Interviewer: The target is an ANTAR domain-containing protein from Intrasporangiaceae, and the binder is a 92-residue minibinder.
Target sequence: MSNEQPESGLESQRRFEELSARVAVTQADIAHLHNRLTEAHDRASATDDRADSDRRRIDDLETRADVDRLMLKELYEDGLLSAEHIAQLQDALTSSRKIGAAIGIVMVSRRVSETDAVDILKRASQAANLKLRVIAEEIVYTGDLSTLPPD
Starting binder, the first baseline: SPMEKFIKMADDIERELDSIRGALDEDKSELDELLESPDVPEDEKEYLKRAIKSITKQYKDLSKELKKHRKELKKLKKKMKKREKKAKKLRR

Predicted complex (target, then binder):
């Protein structure tokens, strides 16, 4: 009984120990690789967060460009294409500063982005059938936001 | 570019996963041989079966995480390409 399988039993134990050792190494390799994937994900996620921040900055610049285009459209509609532009340009610059100030007041008071503040003012202008500069002047001089739409 | 570095890291991880898959296939083949041996105690057979099953699950889970990560990198690549186009437009 004890001597009929000594070599077979020793080879089986050796093969078990060798396989167990290889399994342990494989498990360690998987754990190490998991840590590397976690690090790679964290680094990519940090880059994605910066891209989102940069995207918000670009959207804010585009919003400012949209306000400038809207102001130019109002100048065209008011018939300011005549030869006498100097006083009209000075009025346009004053209106632009007031629109910018109104945007800032809405941003702070309602805790919204610049894009959302511009949308609120645009909707108010459309709802009241008033020029955007008129809505903005009212907000700047009174500080009253109760007439603006929600959202 | 940061994007090339992220893709290279994922490619390196995938190559190592492929090597681990090969090692697992060898371990499973050797386990199959040991399972047929009358000389191996049943508690040792069961230990190795459980260990290899656990590692196989960990490998499969990690492979799925890598696929998700590659999908995230593809989305990030598109986002950065859109930013580059907008930045060029703003400059000229």
């Amino acid at each position: 009984m004890s001597n009929e399988q000594p070599e077979s039993g020793l080879e089986s134990q050796r093969r078990f120990e060798e396989l167990s050792a290889r399994v342990a190494v494989t498990q360690a390799d998987i754990a190490h690789l998991h840590n590397r994937l976690t690090e790679a994900h964290d680094r990519a996620s940090a880059t994605d967060d910066r891209a989102d921040s940069d995207r918000r900055r670009i959207d804010d610049l585009e919003t400012r460009a949209d306000v400038d285009r809207l102001m130019l459209k109002e100048l065209y509609e008011d018939g300011l294409l005549s030869a006498e532009h100097i006083a009209q340009l000075q009025d346009a610059l004053t209106s632009s500063r007031k629109i910018g100030a109104a945007i800032g007041i809405v941003m702070v008071s309602r805790r919204v982005s610049e894009t959302d503040a511009v949308d609120i003012l645009k909707r108010a202008s459309q709802a009241a059938n008033l020029k955007l500069r008129v809505i903005a002047e009212e907000i700047v001089y009174t500080g009253d936001l109760s007439t603006l739409p929600p959202d | 570019s940061p994007m090339e570095k992220f893709i290279k890291m994922a490619d390196d991880i995938e190559r190592e996963l492929d090597s681990i898959r090969g090692a697992l296939d060898e371990d499973k083949s050797e386990l199959d041989e040991l399972l047929e041996s009358p000389d191996v105690p049943e508690d040792e057979k069961e230990y190795l079966k459980r260990a290899i099953k656990s590692i196989t699950k960990q490998y499969k889970d990690l492979s799925k995480e890598l696929k998700k990560h590659r999908k995230e990198l593809k989305k990030l690549k598109k986002k950065m390409k859109k930013r580059e186009k907008k930045a060029k437009k703003l400059r000229r």
Structures and binding effects alike are best read here as reasonable guesses from a structure prediction model, since none of them has been measured. The first step is D27Y/E65Y, one swap on each of the binder's two long helices. How would you describe its impact on binding?

Designer: Positive, most likely, and by a large margin, so D27Y/E65Y becomes the baseline. D27, on helix 1, packs on the target's L19 and forms a salt bridge with its R22. Y27 gives up that salt bridge but packs on L19, R22, V23 and T26, with H-bonds to T26 and to the backbone of R22. On helix 2, E65 hardly meets the target's L37, while Y65 packs on H34 and L37 and H-bonds to T38. Large aromatic side chains probably suit these mixed surfaces better than short acidic ones, but the swaps arrive together, so neither can claim the gain.

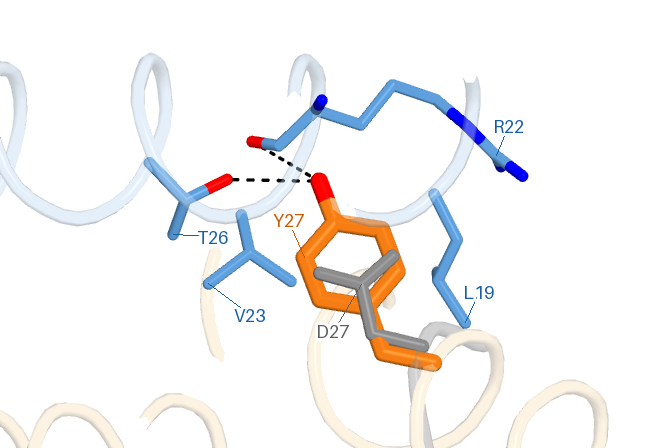
D27Y with the target's L19, R22, V23 and T26: the old side chain is gray, the new one orange and the target's residues blue. Here and below, any dashes link polar atoms that lie close in one sampled model; the text goes by what most predictions agree on, which may be fewer bonds.

Interviewer: Next is L48V/L66M, both on helix 2. I need a binder at least as good as the baseline. Does this variant clear that bar?

Designer: No, it is predicted to fall far short, and the baseline stays. L48 packs on the target's F16, L19 and S20, and L66 packs on its L37. With both swapped, the model no longer settles on a confident placement, so there are no new contacts to compare. Valine is smaller than leucine and may fill the space around F16 and L19 less well. That is only an inference, and L66M could share the blame.

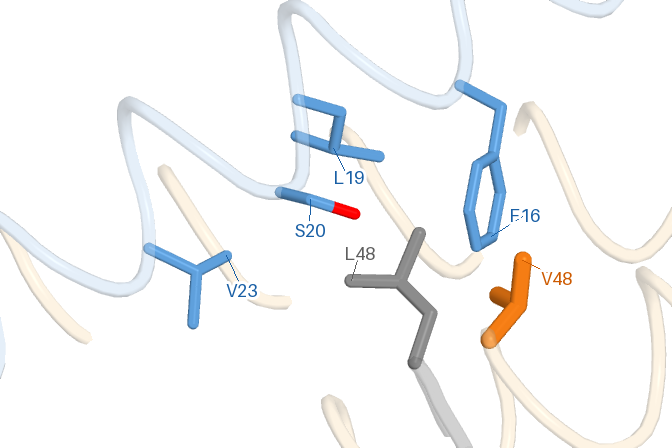
L48V beside the target's F16, L19, S20 and V23.

Interviewer: Now Y27W/A87Y, on helix 1 and helix 2. If these were the only differences from the baseline, would binding remain the same?

Designer: No, it would be expected to decrease, so the baseline is unchanged. W27 still packs on the target's L19, R22, V23 and T26, but both of the tyrosine's H-bonds, to T26 and to the backbone of R22, are gone. A87 packs on the target's Y141, whereas Y87 makes only marginal contact with V140 and Y141. The missing H-bonds are a plausible cause, though the pairing leaves the share of each swap open.

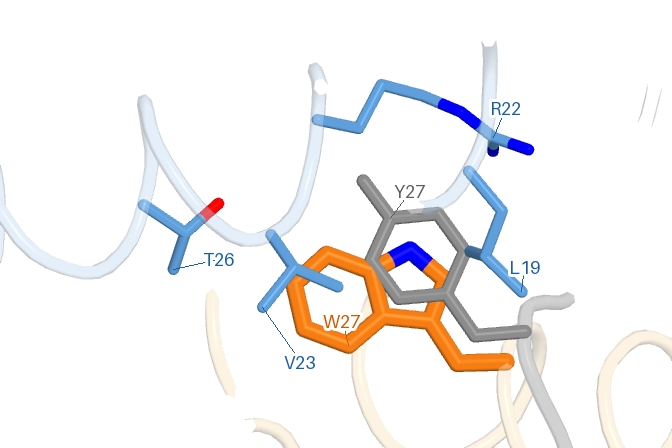
Y27W among the target's L19, R22, V23 and T26.

Interviewer: R83N is a single swap near the end of helix 2. Could you give me your verdict: a help, a hindrance, or neither for binding the target?

Designer: A help, by the prediction, and a plain one, so R83N joins D27Y/E65Y in the baseline. R83 forms salt bridges with the target's D48 and D52 and packs on A51. N83 drops those charge pairs, H-bonds to the backbone of A51 and packs on R55 and I58. Losing two salt bridges sounds costly, but the binder's K79 still pairs with D52 and, in the new baseline, with D48, so the arginine's charge may have been partly redundant. The contacts alone don't fully explain the gain.

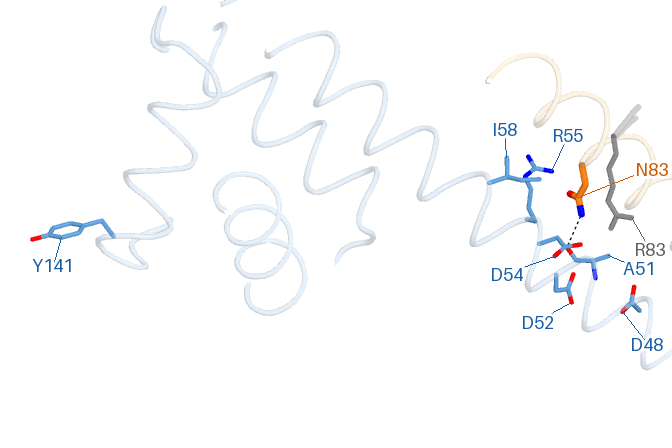
R83N with the target's D48, A51, D52, D54, R55, I58 and Y141.

Interviewer: The next step is Q58E/L62V, both on helix 2. How would you describe the impact?

Designer: Strongly negative, most likely, so the baseline holds. Q58 only grazes the target's Q27 and I30, while L62 packs on L33, H34 and L37. The variant gets no reliable predicted pose. Trimming leucine to valine probably weakens the packing at L33 and L37, but the new charge at position 58 can't be ruled out as a cause.

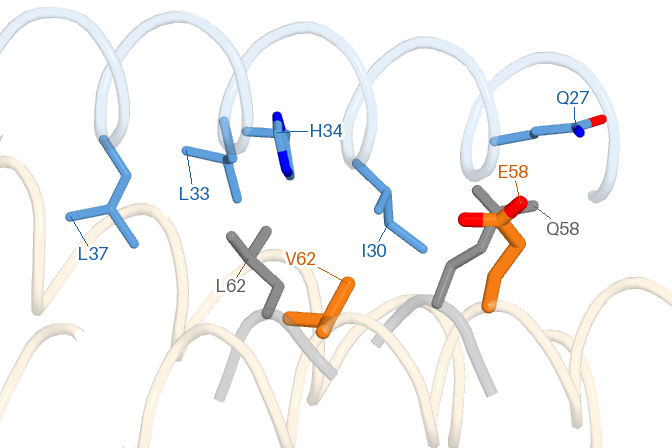
Q58E and L62V with the target's Q27, I30, L33, H34 and L37.

Interviewer: E44Q, at the start of helix 2, removes a charge but keeps the side chain's length. Does it clear the bar of being at least as good as the baseline?

Designer: Yes, it is predicted to match it, and with no gain the baseline stays. E44 H-bonds to the target's Q13 and packs on F16. Q44 keeps the packing on F16 and loses the H-bond. That suggests neither the charge nor the H-bond to Q13 carries much weight here.

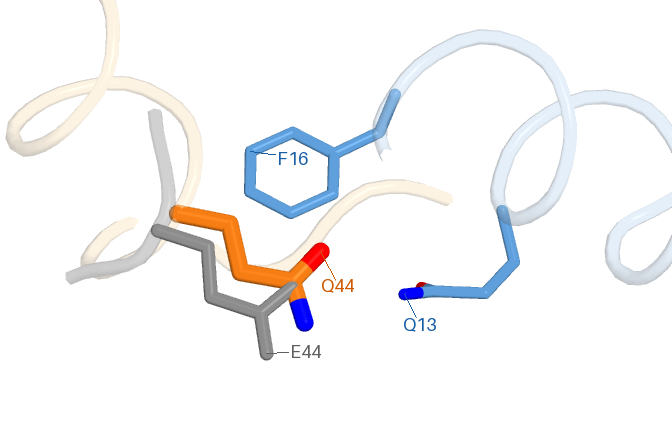
E44Q beside the target's Q13 and F16.

Interviewer: Then Y47F/A51I, again on helix 2. If only these differed from the baseline, would binding remain the same?

Designer: Yes, it would be expected to remain about the same, so nothing is carried forward. Y47 has no steady contact with the target, and neither does F47. A51 brushes the target's V23, and I51 adds only a light touch on Q27. With so little contact before or after, a flat result is unsurprising.

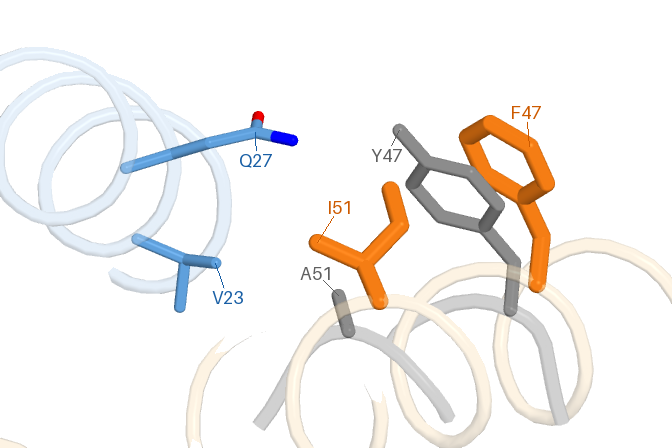
Y47F and A51I, with the target's V23 and Q27.

Interviewer: E72F/L90H puts an aromatic ring in place of an acid and a polar ring in place of a leucine, both on helix 2. A help, a hindrance, or neither?

Designer: Neither, really, according to the model, and the baseline stands. E72 H-bonds to the target's H41. F72 loses that but packs on H41, A44, S45 and D48. L90 packs on L61 and E62, while H90 keeps only E62, which it also H-bonds. Each swap trades one kind of contact for another, and the trades may simply cancel out.

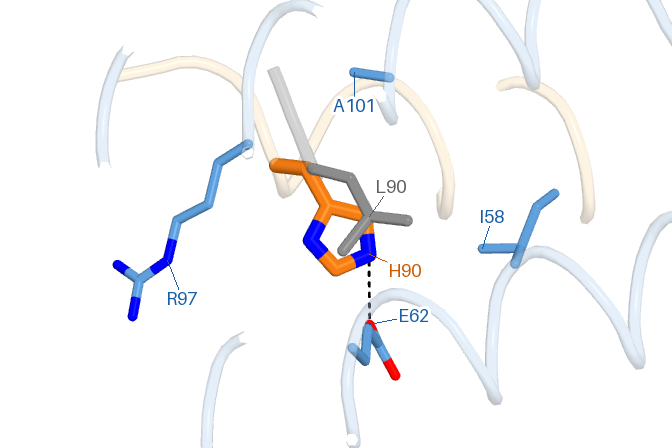
L90H with the target's I58, E62, R97 and A101.

Interviewer: L90F tests that same helix 2 position alone, with a larger hydrophobic side chain. How would you describe the impact?

Designer: Negligible, most likely, so L90 stays in the baseline. L90 packs on the target's L61 and E62. F90 keeps both and reaches I58, R97 and A101 as well. The extra contacts bring no predicted gain, perhaps because leucine already covers enough of this edge.

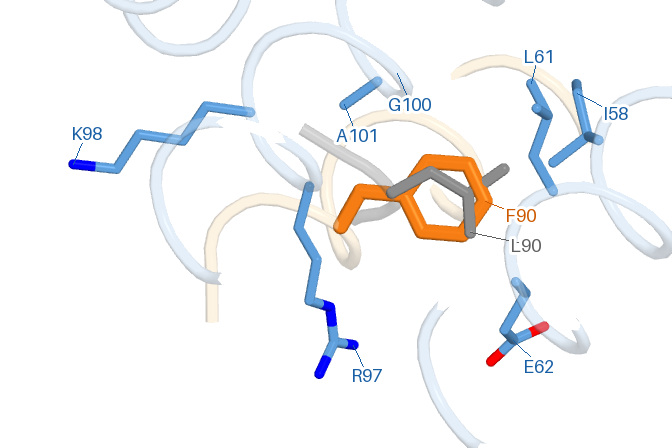
L90F with the target's I58, L61, E62, R97, K98, G100 and A101.

Interviewer: S37A is in the loop between the helices. Does it clear the bar?

Designer: Yes, it is predicted to match the baseline, which remains as it was. S37 H-bonds to the target's S12, and A37 can only brush against that residue. A single H-bond between two small polar side chains appears to add little here.

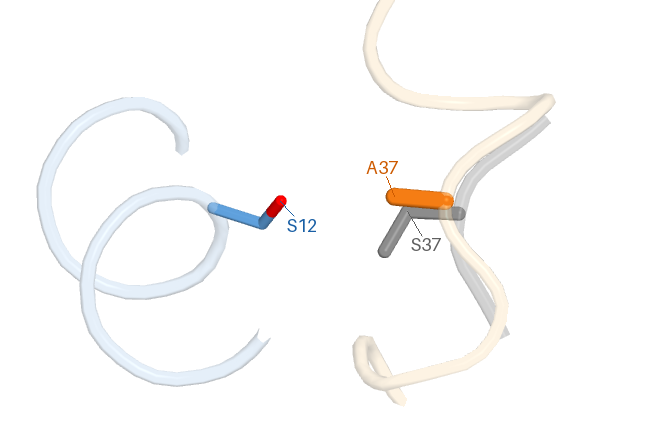
S37A beside the target's S12.

Interviewer: F6H/A51I pairs a swap near the start of helix 1 with one on helix 2. If these were the only differences, would binding remain the same?

Designer: Yes, about the same by the prediction, and the baseline is kept. F6 packs on the target's R43, A44 and T47. H6 packs on all three and adds an H-bond to T47. I51 still makes only slight contact, with V23 and Q27. Histidine is also a flat ring, which may be why it can stand in for phenylalanine.

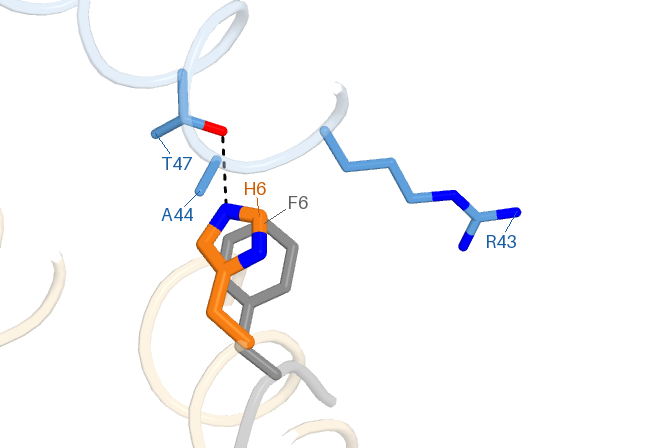
F6H with the target's R43, A44 and T47.

Interviewer: Y65E/L90H returns to two helix 2 positions, putting an acid at 65. What is your verdict?

Designer: A hindrance, and a large one in the prediction, so the baseline stays. Y65 packs on the target's H34, L37 and H41. E65 keeps L37 and H-bonds to H34, but loses the packing on H34 and H41. H90 again trades L61 for an H-bond to E62. Since L90H came out neutral alongside E72F, suspicion falls on the loss of the aromatic ring at 65, though this pair doesn't isolate it.

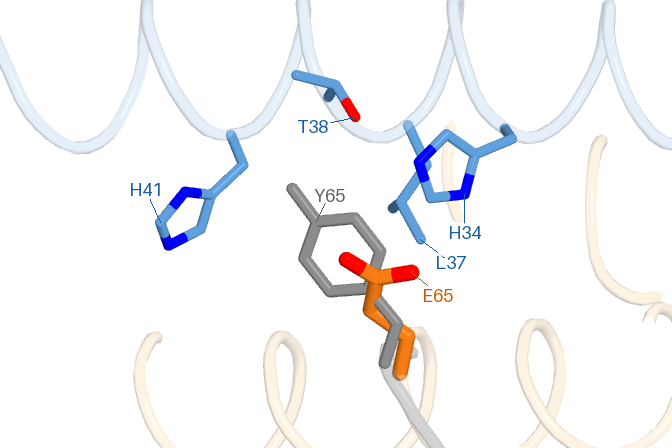
Y65E with the target's H34, L37, T38 and H41.

Interviewer: E16D/A51I shortens an acid on helix 1 and enlarges a side chain on helix 2. How would you describe the impact?

Designer: Negligible, most likely, and the baseline is unchanged. E16 packs on the target's L33 and forms a salt bridge with R36, and D16 does both too. I51 packs on V23, which A51 only grazes. The acid's charge seems to be what counts at 16, since the shorter side chain keeps the same partners.

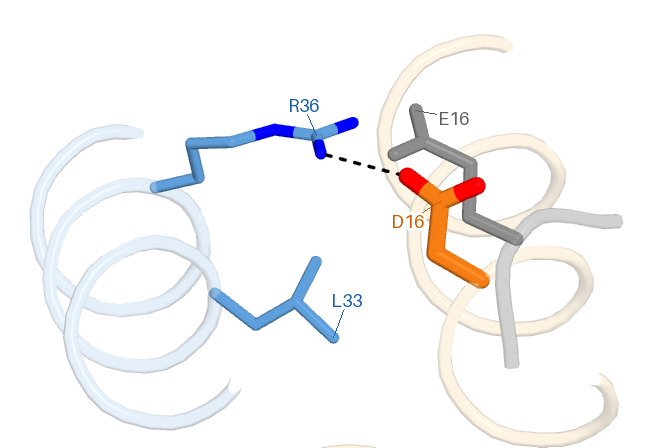
E16D with the target's L33 and R36.

Interviewer: E44I/Y59E swaps an acid for a hydrophobic side chain at one helix 2 position and an aromatic for an acid at another. Does it clear the bar?

Designer: No, it is predicted to fall far short, so the baseline holds. E44 H-bonds to the target's Q13 and packs on F16, while Y59 makes slight contact with I30. The variant has no dependable pose. E44Q was neutral, so losing the charge at 44 is an unlikely culprit by itself. A new charge near I30 might hurt, but the pair leaves that unsettled.

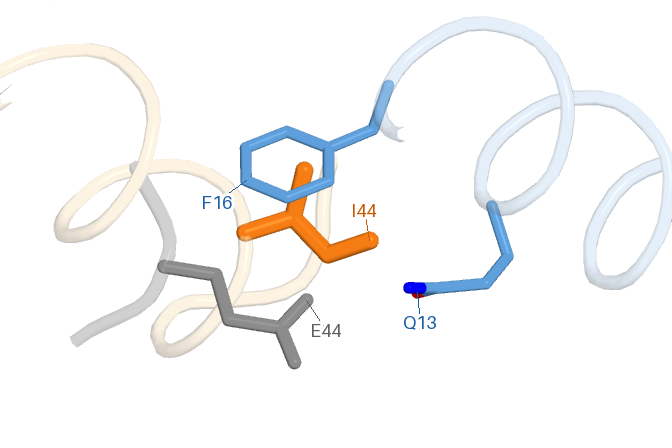
E44I beside the target's Q13 and F16.

Interviewer: E30R reverses a charge on helix 1. If it were the only difference, would binding remain the same?

Designer: No, it would be expected to decrease sharply, and E30 stays in the baseline. E30 packs on the target's L19 and forms a salt bridge with R22. With R30, the model finds no placement it trusts. The likely reason is charge: an arginine here would replace attraction to R22 with repulsion.

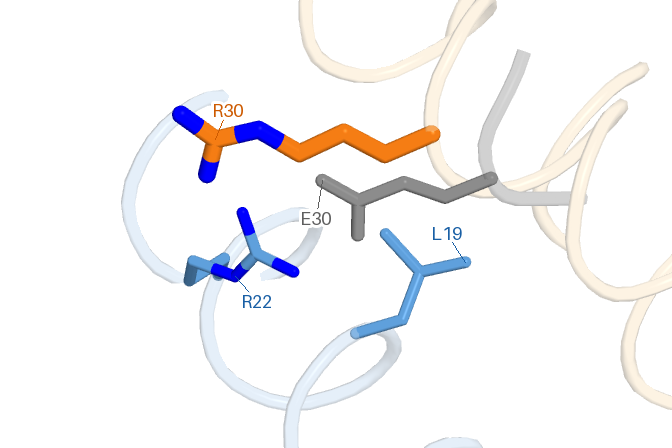
E30R beside the target's L19 and R22.

Interviewer: And I13M/L90F, one hydrophobic swap on each helix. A help, a hindrance, or neither?

Designer: Neither, really, in the model's estimate, so the baseline keeps both original residues. I13 and M13 alike pack on the target's L33, R36 and L37. F90 keeps L61 and E62 and adds I58. Both swaps preserve hydrophobic character, which probably explains the level result.

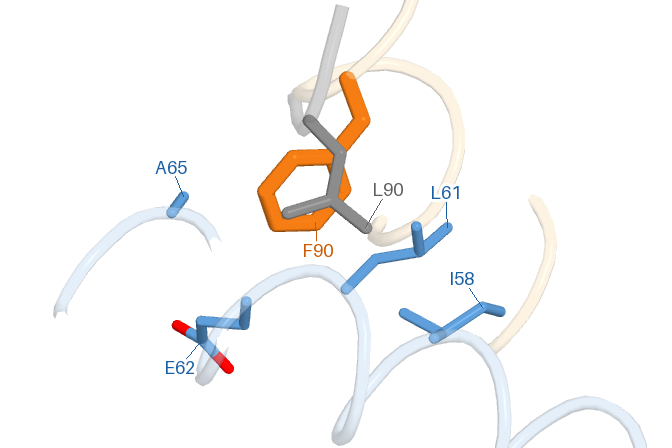
L90F with the target's I58, L61, E62 and A65.

Interviewer: So which design is the overall best?

Designer: The start plus D27Y, E65Y and R83N, predicted to be far better than the start itself.
Best design: SPMEKFIKMADDIERELDSIRGALDEYKSELDELLESPDVPEDEKEYLKRAIKSITKQYKDLSKYLKKHRKELKKLKKKMKKNEKKAKKLRR

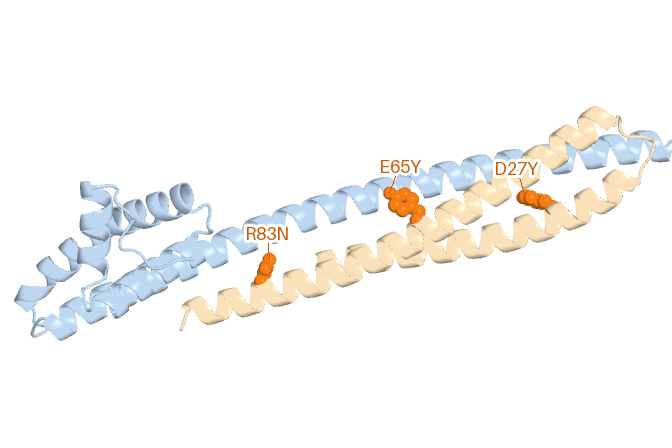
The whole complex, with the target in pale blue, the binder in pale orange and the side chains that differ from the start shown as orange spheres.

Interviewer: What does this target want from a binder?

Designer: The predictions favor two helices that lay a hydrophobic stripe along the target's own helices. On helix 1, F6, M9, I13, L17 and I20 supply it, reaching target residues such as I30, L33, L37, A40 and A44. On helix 2, L48, I52, I55, L62 and L66 do the same, from F16 to L37. Keep leucine at 48 and 62, since both steps that trimmed one to valine fared far worse, though each carried a second swap.

Position 27 favors tyrosine, which combines packing with H-bonds. Position 65 also seems to want an aromatic ring, with the doubt that it was only ever changed in pairs. At 83, a small, neutral, polar asparagine is preferred to arginine.

Charge should complement the target. Acids at 16, 30 and 33 face its R36, R22 and R15, while K79 and K86 face its D48, D52, D59 and E62. The clearest thing to avoid is a positive charge at 30. There is more freedom at 37, 44 and 90, where S37A, E44Q and L90F were each neutral alone, though E44I/Y59E is a reason for caution at 44. Extra contacts at the edge, as at 90, are not predicted to improve binding by themselves.